Mutating a nanobody against a Brucella phage tail assembly protein

The target is a phage tail assembly protein from Brucella.

Target sequence: MENELTIPHKLLVPINDENGGKITELAFTEPDVGQMIDVEETSHREVERTMRMLAMMCGLPFQVFRKIKGRDIAQIVAKTESILGNVK

Starting nanobody, numbered sequentially along the chain: QVQLVESGGGLVQPGGSLRLSCAASGFTSGILVMAWFRQAPGKEREGVSWLKTSDGSTTYVDSVKDRFTISRHNANNTVYLQMNMLKPEDTAIYYCAAGPYVTDNRGASGMTYWGQGTQVTVSS

The two are predicted to dock like this:
């Protein structure tokens, strides 16, 4: 419970949510097998599947997650590598 | 399916104190913020206090600063709102909320889970 694996990340460049707020910090949690399976069916492209997994792991709609800038995504990928599932 | 249940509301005289509790059950990963909101009759729901679960940091709306304290006990799933020096303007239904991300406006838009609310009435 209190040992849940959660990786926080403060955005270098805040992004807008769907309701006018600016998201400034996210938290990524380890995906379960069901989430990994769901992502496998969303796209033929491995990069897109990886990004959709990350969106699911932080509780964002993909359309919002797509607004994250490259310098943030590079850090997010590095921080989450150990808990990011193998998405083919 | 996180469930949030508030308790501790009631009727109190101006200058008095109340402690609200929010019990969380059915944990999901991905909760970064726990918060209290309130809604007075005929008004919009407003944020009161926020606690970030990753490091315990807290934030308050100016109108309750130095009177209200949000806290969470070590390793338990209960968040509290200690309300001191209560004023009639604090009369509202108080809601516990939780969400996966932090926003700059501290608004309700980032909150995924909501409790049923508990009534606080401050009246002489």
């Amino acid at each position: 419970m209190e040992n849940e694996l959660t990786i926080p990340h403060k955005l270098l460049v805040p992004i807008n949510d769907e309701n006018g707020g600016k998201i400034t910090e996210l938290a990524f949690t380890e995906p379960d097998v069901g989430q990994m399976i769901d992502v496998e069916e969303t796209s033929h492209r491995e990069v897109e599947r990886t990004m959709r997994m990350l969106a699911m792991m932080c509780g964002l709609p993909f359309q919002v997650f797509r607004k994250i800038k490259g310098r943030d995504i590079a850090q997010i990928v590095a921080k989450t590598e150990s808990i990011l599932g193998n998405v083919k | 399916q996180v469930q949030l249940v508030e308790s501790g509301g009631g009727l109190v005289q101006p200058g008095g104190s109340l402690r609200l509790s929010c019990a969380a059950s059915g944990f999901t990963s991905g909760i970064l913020v726990m918060a209290w909101f309130r809604q007075a009759p005929g008004k919009e729901r407003e944020g009161v206090s926020w606690l970030k679960t990753s490091d315990g940091s807290t934030t308050y709306v100016d109108s309750v600063k130095d009177r209200f304290t949000i806290s969470r006990h070590n390793a338990n799933n209960t968040v509290y709102l200690q309300m001191n020096m209560l004023k009639p303007e604090d009369t509202a239904i108080y809601y516990c909320a939780a969400g996966p991300y932090v926003t700059d406006n501290r608004g309700a838009s980032g909150m995924t889970y909501w409790g049923q609310g508990t009534q606080v009435t401050v009246s002489s």

All structures and changes in binding described here are computed predictions, not experimental observations.

The first mutant is Y101K+T103L, in the binder's CDR3. Y101 hydrogen-bonds to target D17 and rests against I23, L26 and L60, while T103 lies against target K22 and I23. Predicted affinity decreases sharply, and the model finds no reliable pose. Lysine may be a poor replacement for an aromatic ring on this largely hydrophobic patch, but either mutation could be responsible.

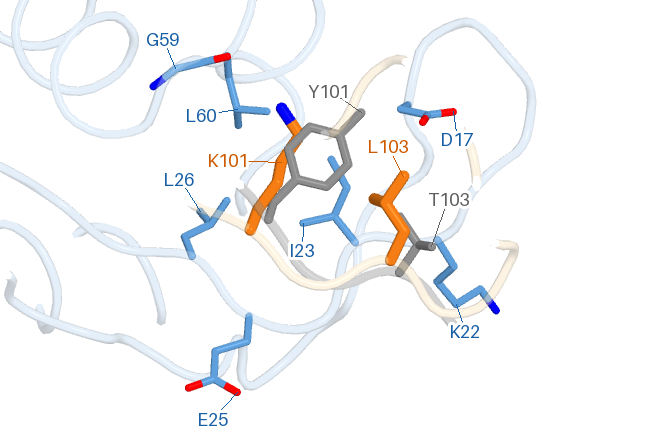
Y101K+T103L near target D17, K22, I23, L26 and L60, with old side chains gray, new ones orange and target residues blue. Dashes in these pictures mark polar contacts in a single prediction; the discussion ignores those that don't recur across predictions.

S54K changes a CDR2 serine that only grazes target P8 and E25. The mutant ranks lower and has no trustworthy pose. A nearby glutamate does not guarantee that lysine will help; perhaps the longer side chain is hard to accommodate.

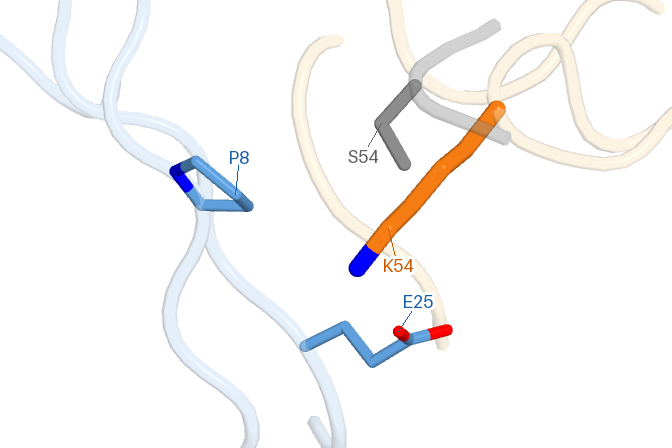
S54K beside target P8 and E25.

T103I alters only the binder threonine that lies against target K22 and I23. The predicted effect is negative, and the binder's placement becomes uncertain. Isoleucine keeps the branching but is larger and has no hydroxyl, so the position may prefer something small and polar.

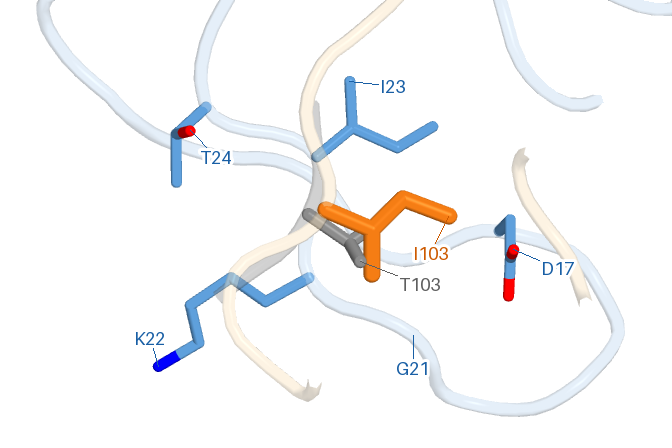
T103I with target D17, G21, K22, I23 and T24.

L32K replaces a CDR1 leucine resting on the target strand at E25, L26 and A27. Predicted affinity increases, and this mutant becomes the parent sequence. The pose shifts, and K32 hydrogen-bonds to the backbone of target A27 and M57 while touching A27 and T29. Binder V102 loses its backbone bonds to target T24 and E25, but binder D104 gains a bond to T24. Lysine's ability to reach backbone carbonyls plausibly pays for the rearrangement.

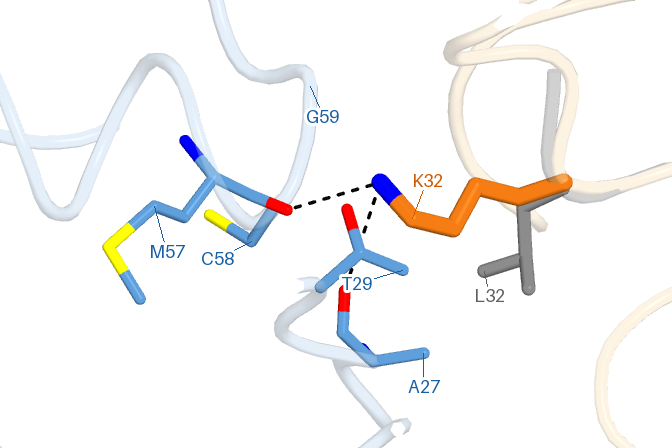
L32K near target A27, T29 and M57, with the old binder overlaid on the new pose.

In T28A+Y101L, the CDR1 threonine has no lasting target contact, while the tyrosine bonds to target D17 and lies on I23 and L60. By the model, this mutant is much less likely to bind, and no dependable pose emerges. Leucine is hydrophobic but lacks tyrosine's ring and hydroxyl, a likely cost, although T28A may contribute.

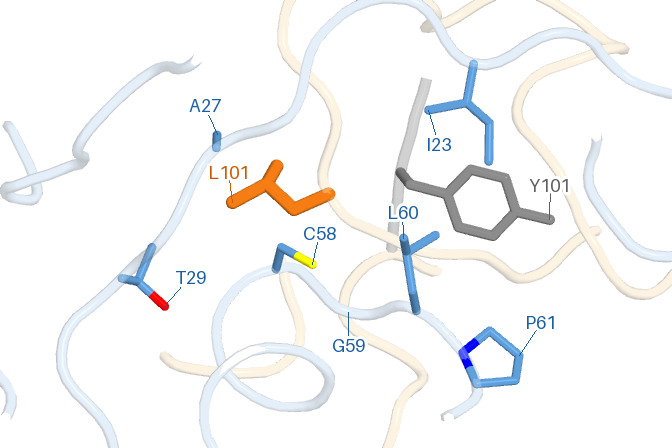
Y101L among target I23, C58, G59 and L60.

K32Q+S54D exchanges the binder lysine bonded to the backbone of target A27 and M57, along with a serine that now brushes target T6. The modelled interaction gets much weaker, with no settled pose. Glutamine is shorter and uncharged, and aspartate brings negative charge toward an acidic target surface; either could hurt.

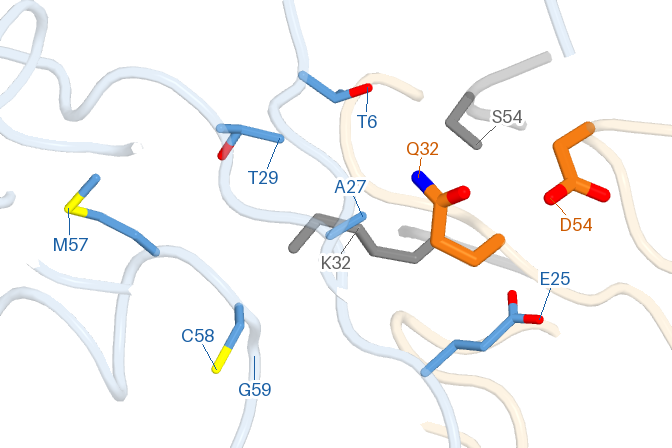
K32Q+S54D with target T6, E25, A27, T29 and M57.

G30M adds a side chain at a CDR1 position with no consistent target contact. The mutant ranks lower. The methionine only skims target M56 and G59, while binder K32 trades its bond to the A27 backbone for one to target T29 and loses its packing there. The added bulk seems to disturb a neighbor for little return.

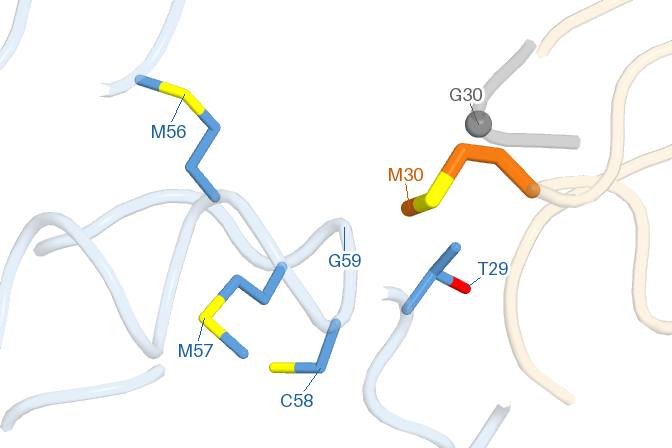
G30M near target T29, M56 and G59.

K52N+T103S changes a CDR2 lysine that forms a salt bridge with target E25, and the CDR3 threonine now lying against target G21 and K22. The predicted effect is strongly negative, and the model cannot place the binder reliably. Asparagine cannot form the salt bridge and serine lacks threonine's methyl group, but the two losses cannot be separated.

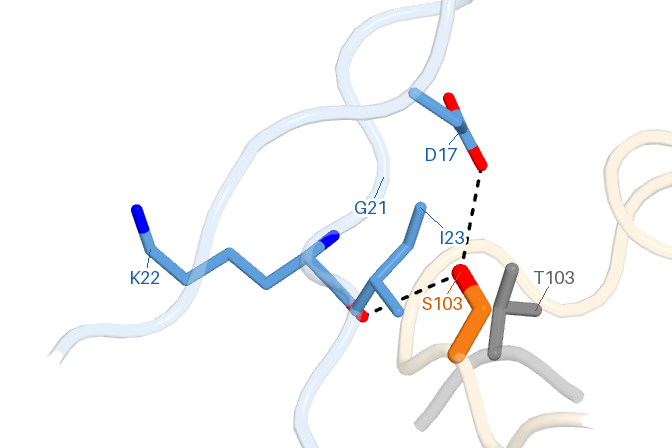
T103S with target D17, G21, K22 and I23.

K32L+G99S restores leucine where lysine bonds to the backbone of target A27 and M57, and replaces a CDR3 glycine with no regular target contact. Predicted affinity increases, making this the new parent sequence. In a shifted pose, L32 again rests on target E25, L26 and A27. Binder V102 regains its backbone pairing with target T24 and E25, and binder G30 bonds through its backbone to target T29, although Y101 loses contact with target D17. This mutant differs from the starting nanobody only by G99S, so serine accounts for the gain over the start. It makes no lasting target contact and may instead restrain the loop.

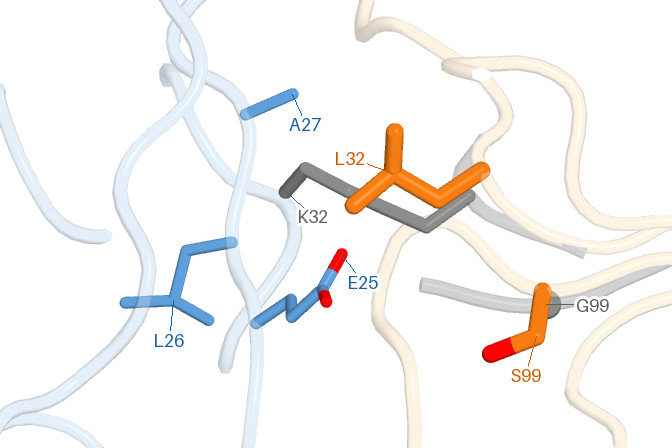
K32L+G99S near target E25, L26 and A27, with the old binder overlaid on the new pose.

D104T+N105S changes adjacent CDR3 residues. D104 touches target K22 and hydrogen-bonds to its backbone through both main chain and side chain, while N105 bonds to the backbone of target N19. Predicted affinity is essentially unchanged, so the parent sequence stays. T104 preserves the bonds to K22, but S105 only brushes target D17, N19 and G21. Elsewhere, binder S29 gains a bond to target T6 and binder T103 meets target I23, so gains and losses may cancel.

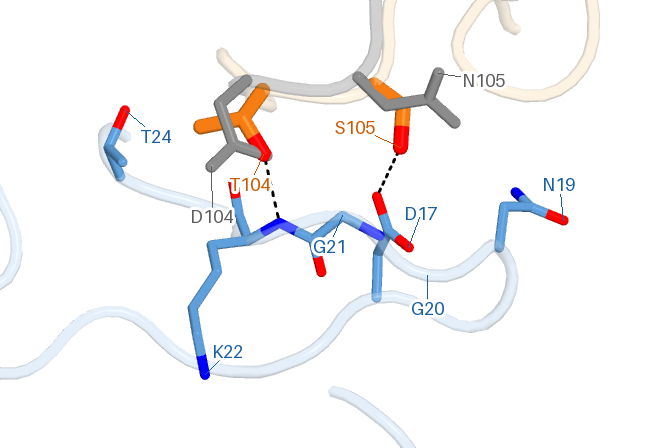
D104T+N105S with target D17, N19, G21 and K22.

L32P+Y101R replaces the binder leucine on target E25, L26 and A27 and the tyrosine on target I23 and L60. The mutant ranks far lower and yields no credible pose. Proline may distort CDR1, and arginine brings charge to a hydrophobic patch; both are plausible causes.

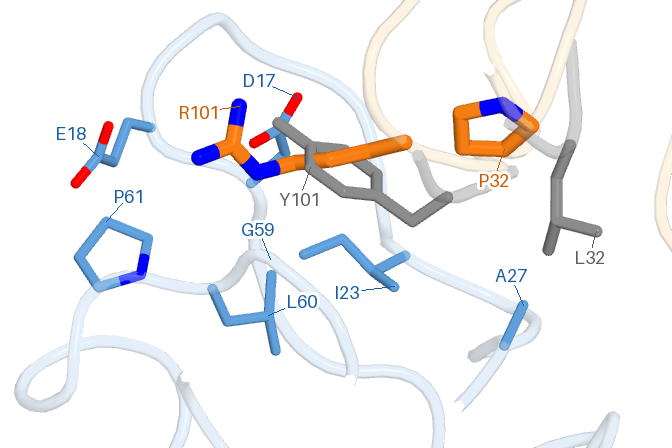
L32P+Y101R near target D17, I23, A27 and L60.

In S54R+D104Y, the binder serine has only glancing contact with target E25, and the aspartate bonds to the backbone of target K22. Predicted affinity decreases steeply, leaving the pose undetermined. Both replacements are much larger, and tyrosine is unlikely to reproduce a short side chain's bond to the backbone, though neither mutation is tested alone.

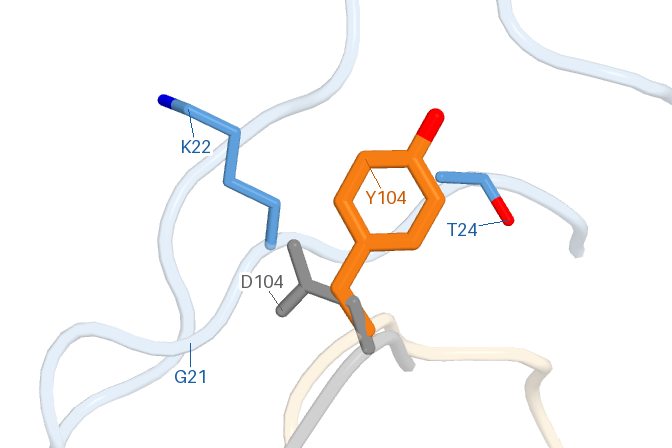
D104Y beside target G21, K22 and T24.

S29V+D104T changes a CDR1 serine that lightly touches target T29 and the stretch from M56 to G59, plus the same aspartate bonded to target K22. The modelled interaction gets stronger, and both mutations enter the parent sequence. V29 has no persistent target contact, and T104 keeps the bonds to the K22 backbone. These contacts do not explain the gain, and neither mutation can take sole credit.

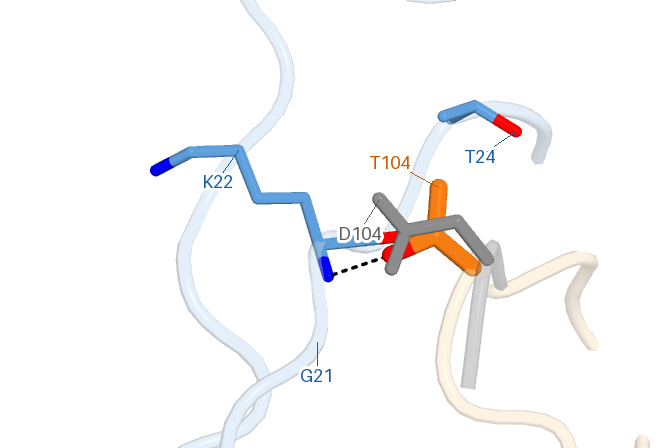
D104T beside target G21, K22 and T24.

V29T+V102L changes that CDR1 valine, which stays clear of the target, and the CDR3 valine that pairs with the backbone of target T24 and E25 and rests on E25. By the model, the mutant is less likely to bind. L102 keeps those interactions, and the new threonine just grazes target T29, M56, M57 and G59. The contacts offer no clear cause, though valine's greater preference for strand geometry could matter at position 102.

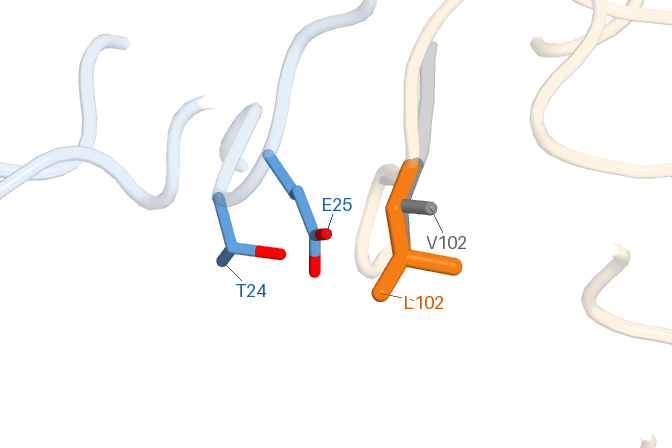
V102L with target T24 and E25.

I31Y+Y101N replaces a CDR1 isoleucine with no sustained target contact and the binder tyrosine on target I23 and L60. The predicted effect is large and negative. Y31 finds no steady partner either, while N101 touches target I23 and L26 but not L60. Binder V102 gains a backbone bond to target T24. A small amide probably covers the hydrophobic patch poorly, although Y31 might also disturb its own loop.

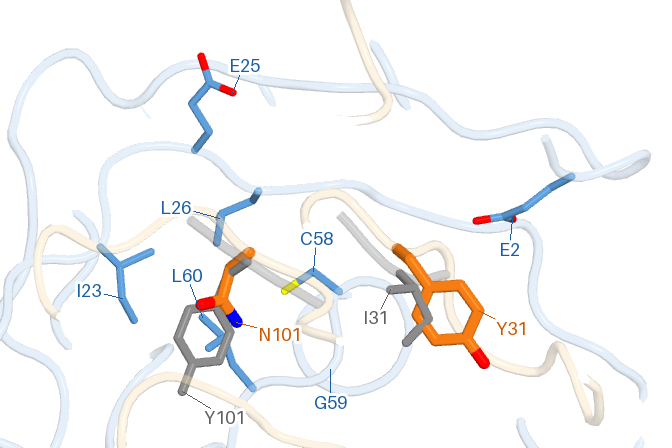
I31Y+Y101N with target I23, L26 and L60.

T28W+N105L changes a binder threonine that brushes target T29 and the asparagine bonded to the backbone of target N19. The modelled interaction gets far weaker. W28 still only brushes T29, while L105 lies against target N19 and G21 without the hydrogen bond. Losing that bond may contribute, but N105S also lost it in a mutant with little net change, so the added hydrophobic bulk at either position may matter more.

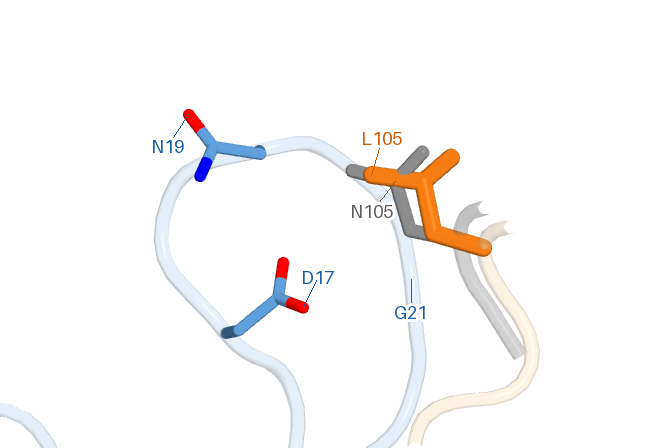
N105L near target D17, N19 and G21.

The best design overall carries S29V+G99S+D104T. It ranks far higher than the starting nanobody, and its predicted interface is of moderate confidence.

Final sequence: QVQLVESGGGLVQPGGSLRLSCAASGFTVGILVMAWFRQAPGKEREGVSWLKTSDGSTTYVDSVKDRFTISRHNANNTVYLQMNMLKPEDTAIYYCAASPYVTTNRGASGMTYWGQGTQVTVSS

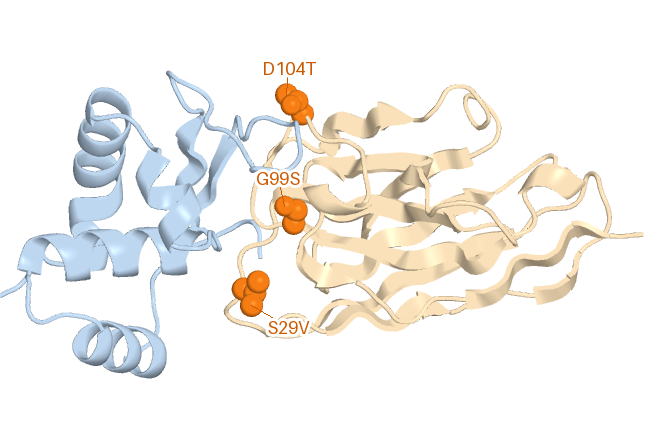
The final complex, with the target pale blue, the binder pale orange and side chains that differ from the start as orange spheres.

The predictions favor a binder whose CDR3 runs along the target from K22 to E25, held largely by backbone hydrogen bonds from V102 and T104. Short, polar side chains suit the adjoining loop: binder T103 bonds to target D17 and the K22 backbone, T104 to the K22 backbone, and N105 to the N19 backbone. Binder Y101 supplies an aromatic ring for target I23 and L60, and K52 a positive charge for target E25. Position 32 accepts leucine against target E25 to A27, or lysine in a shifted pose. Serine is favored over glycine at binder position 99, apparently through an indirect effect.

The predictions argue against isoleucine at binder position 103, lysine at 54 and methionine at 30, each tested alone. Every mutant that replaces Y101 or K52 ranks far lower, though always alongside another mutation. More generally, adding bulk or charge at binder positions that hardly reach this target goes unrewarded.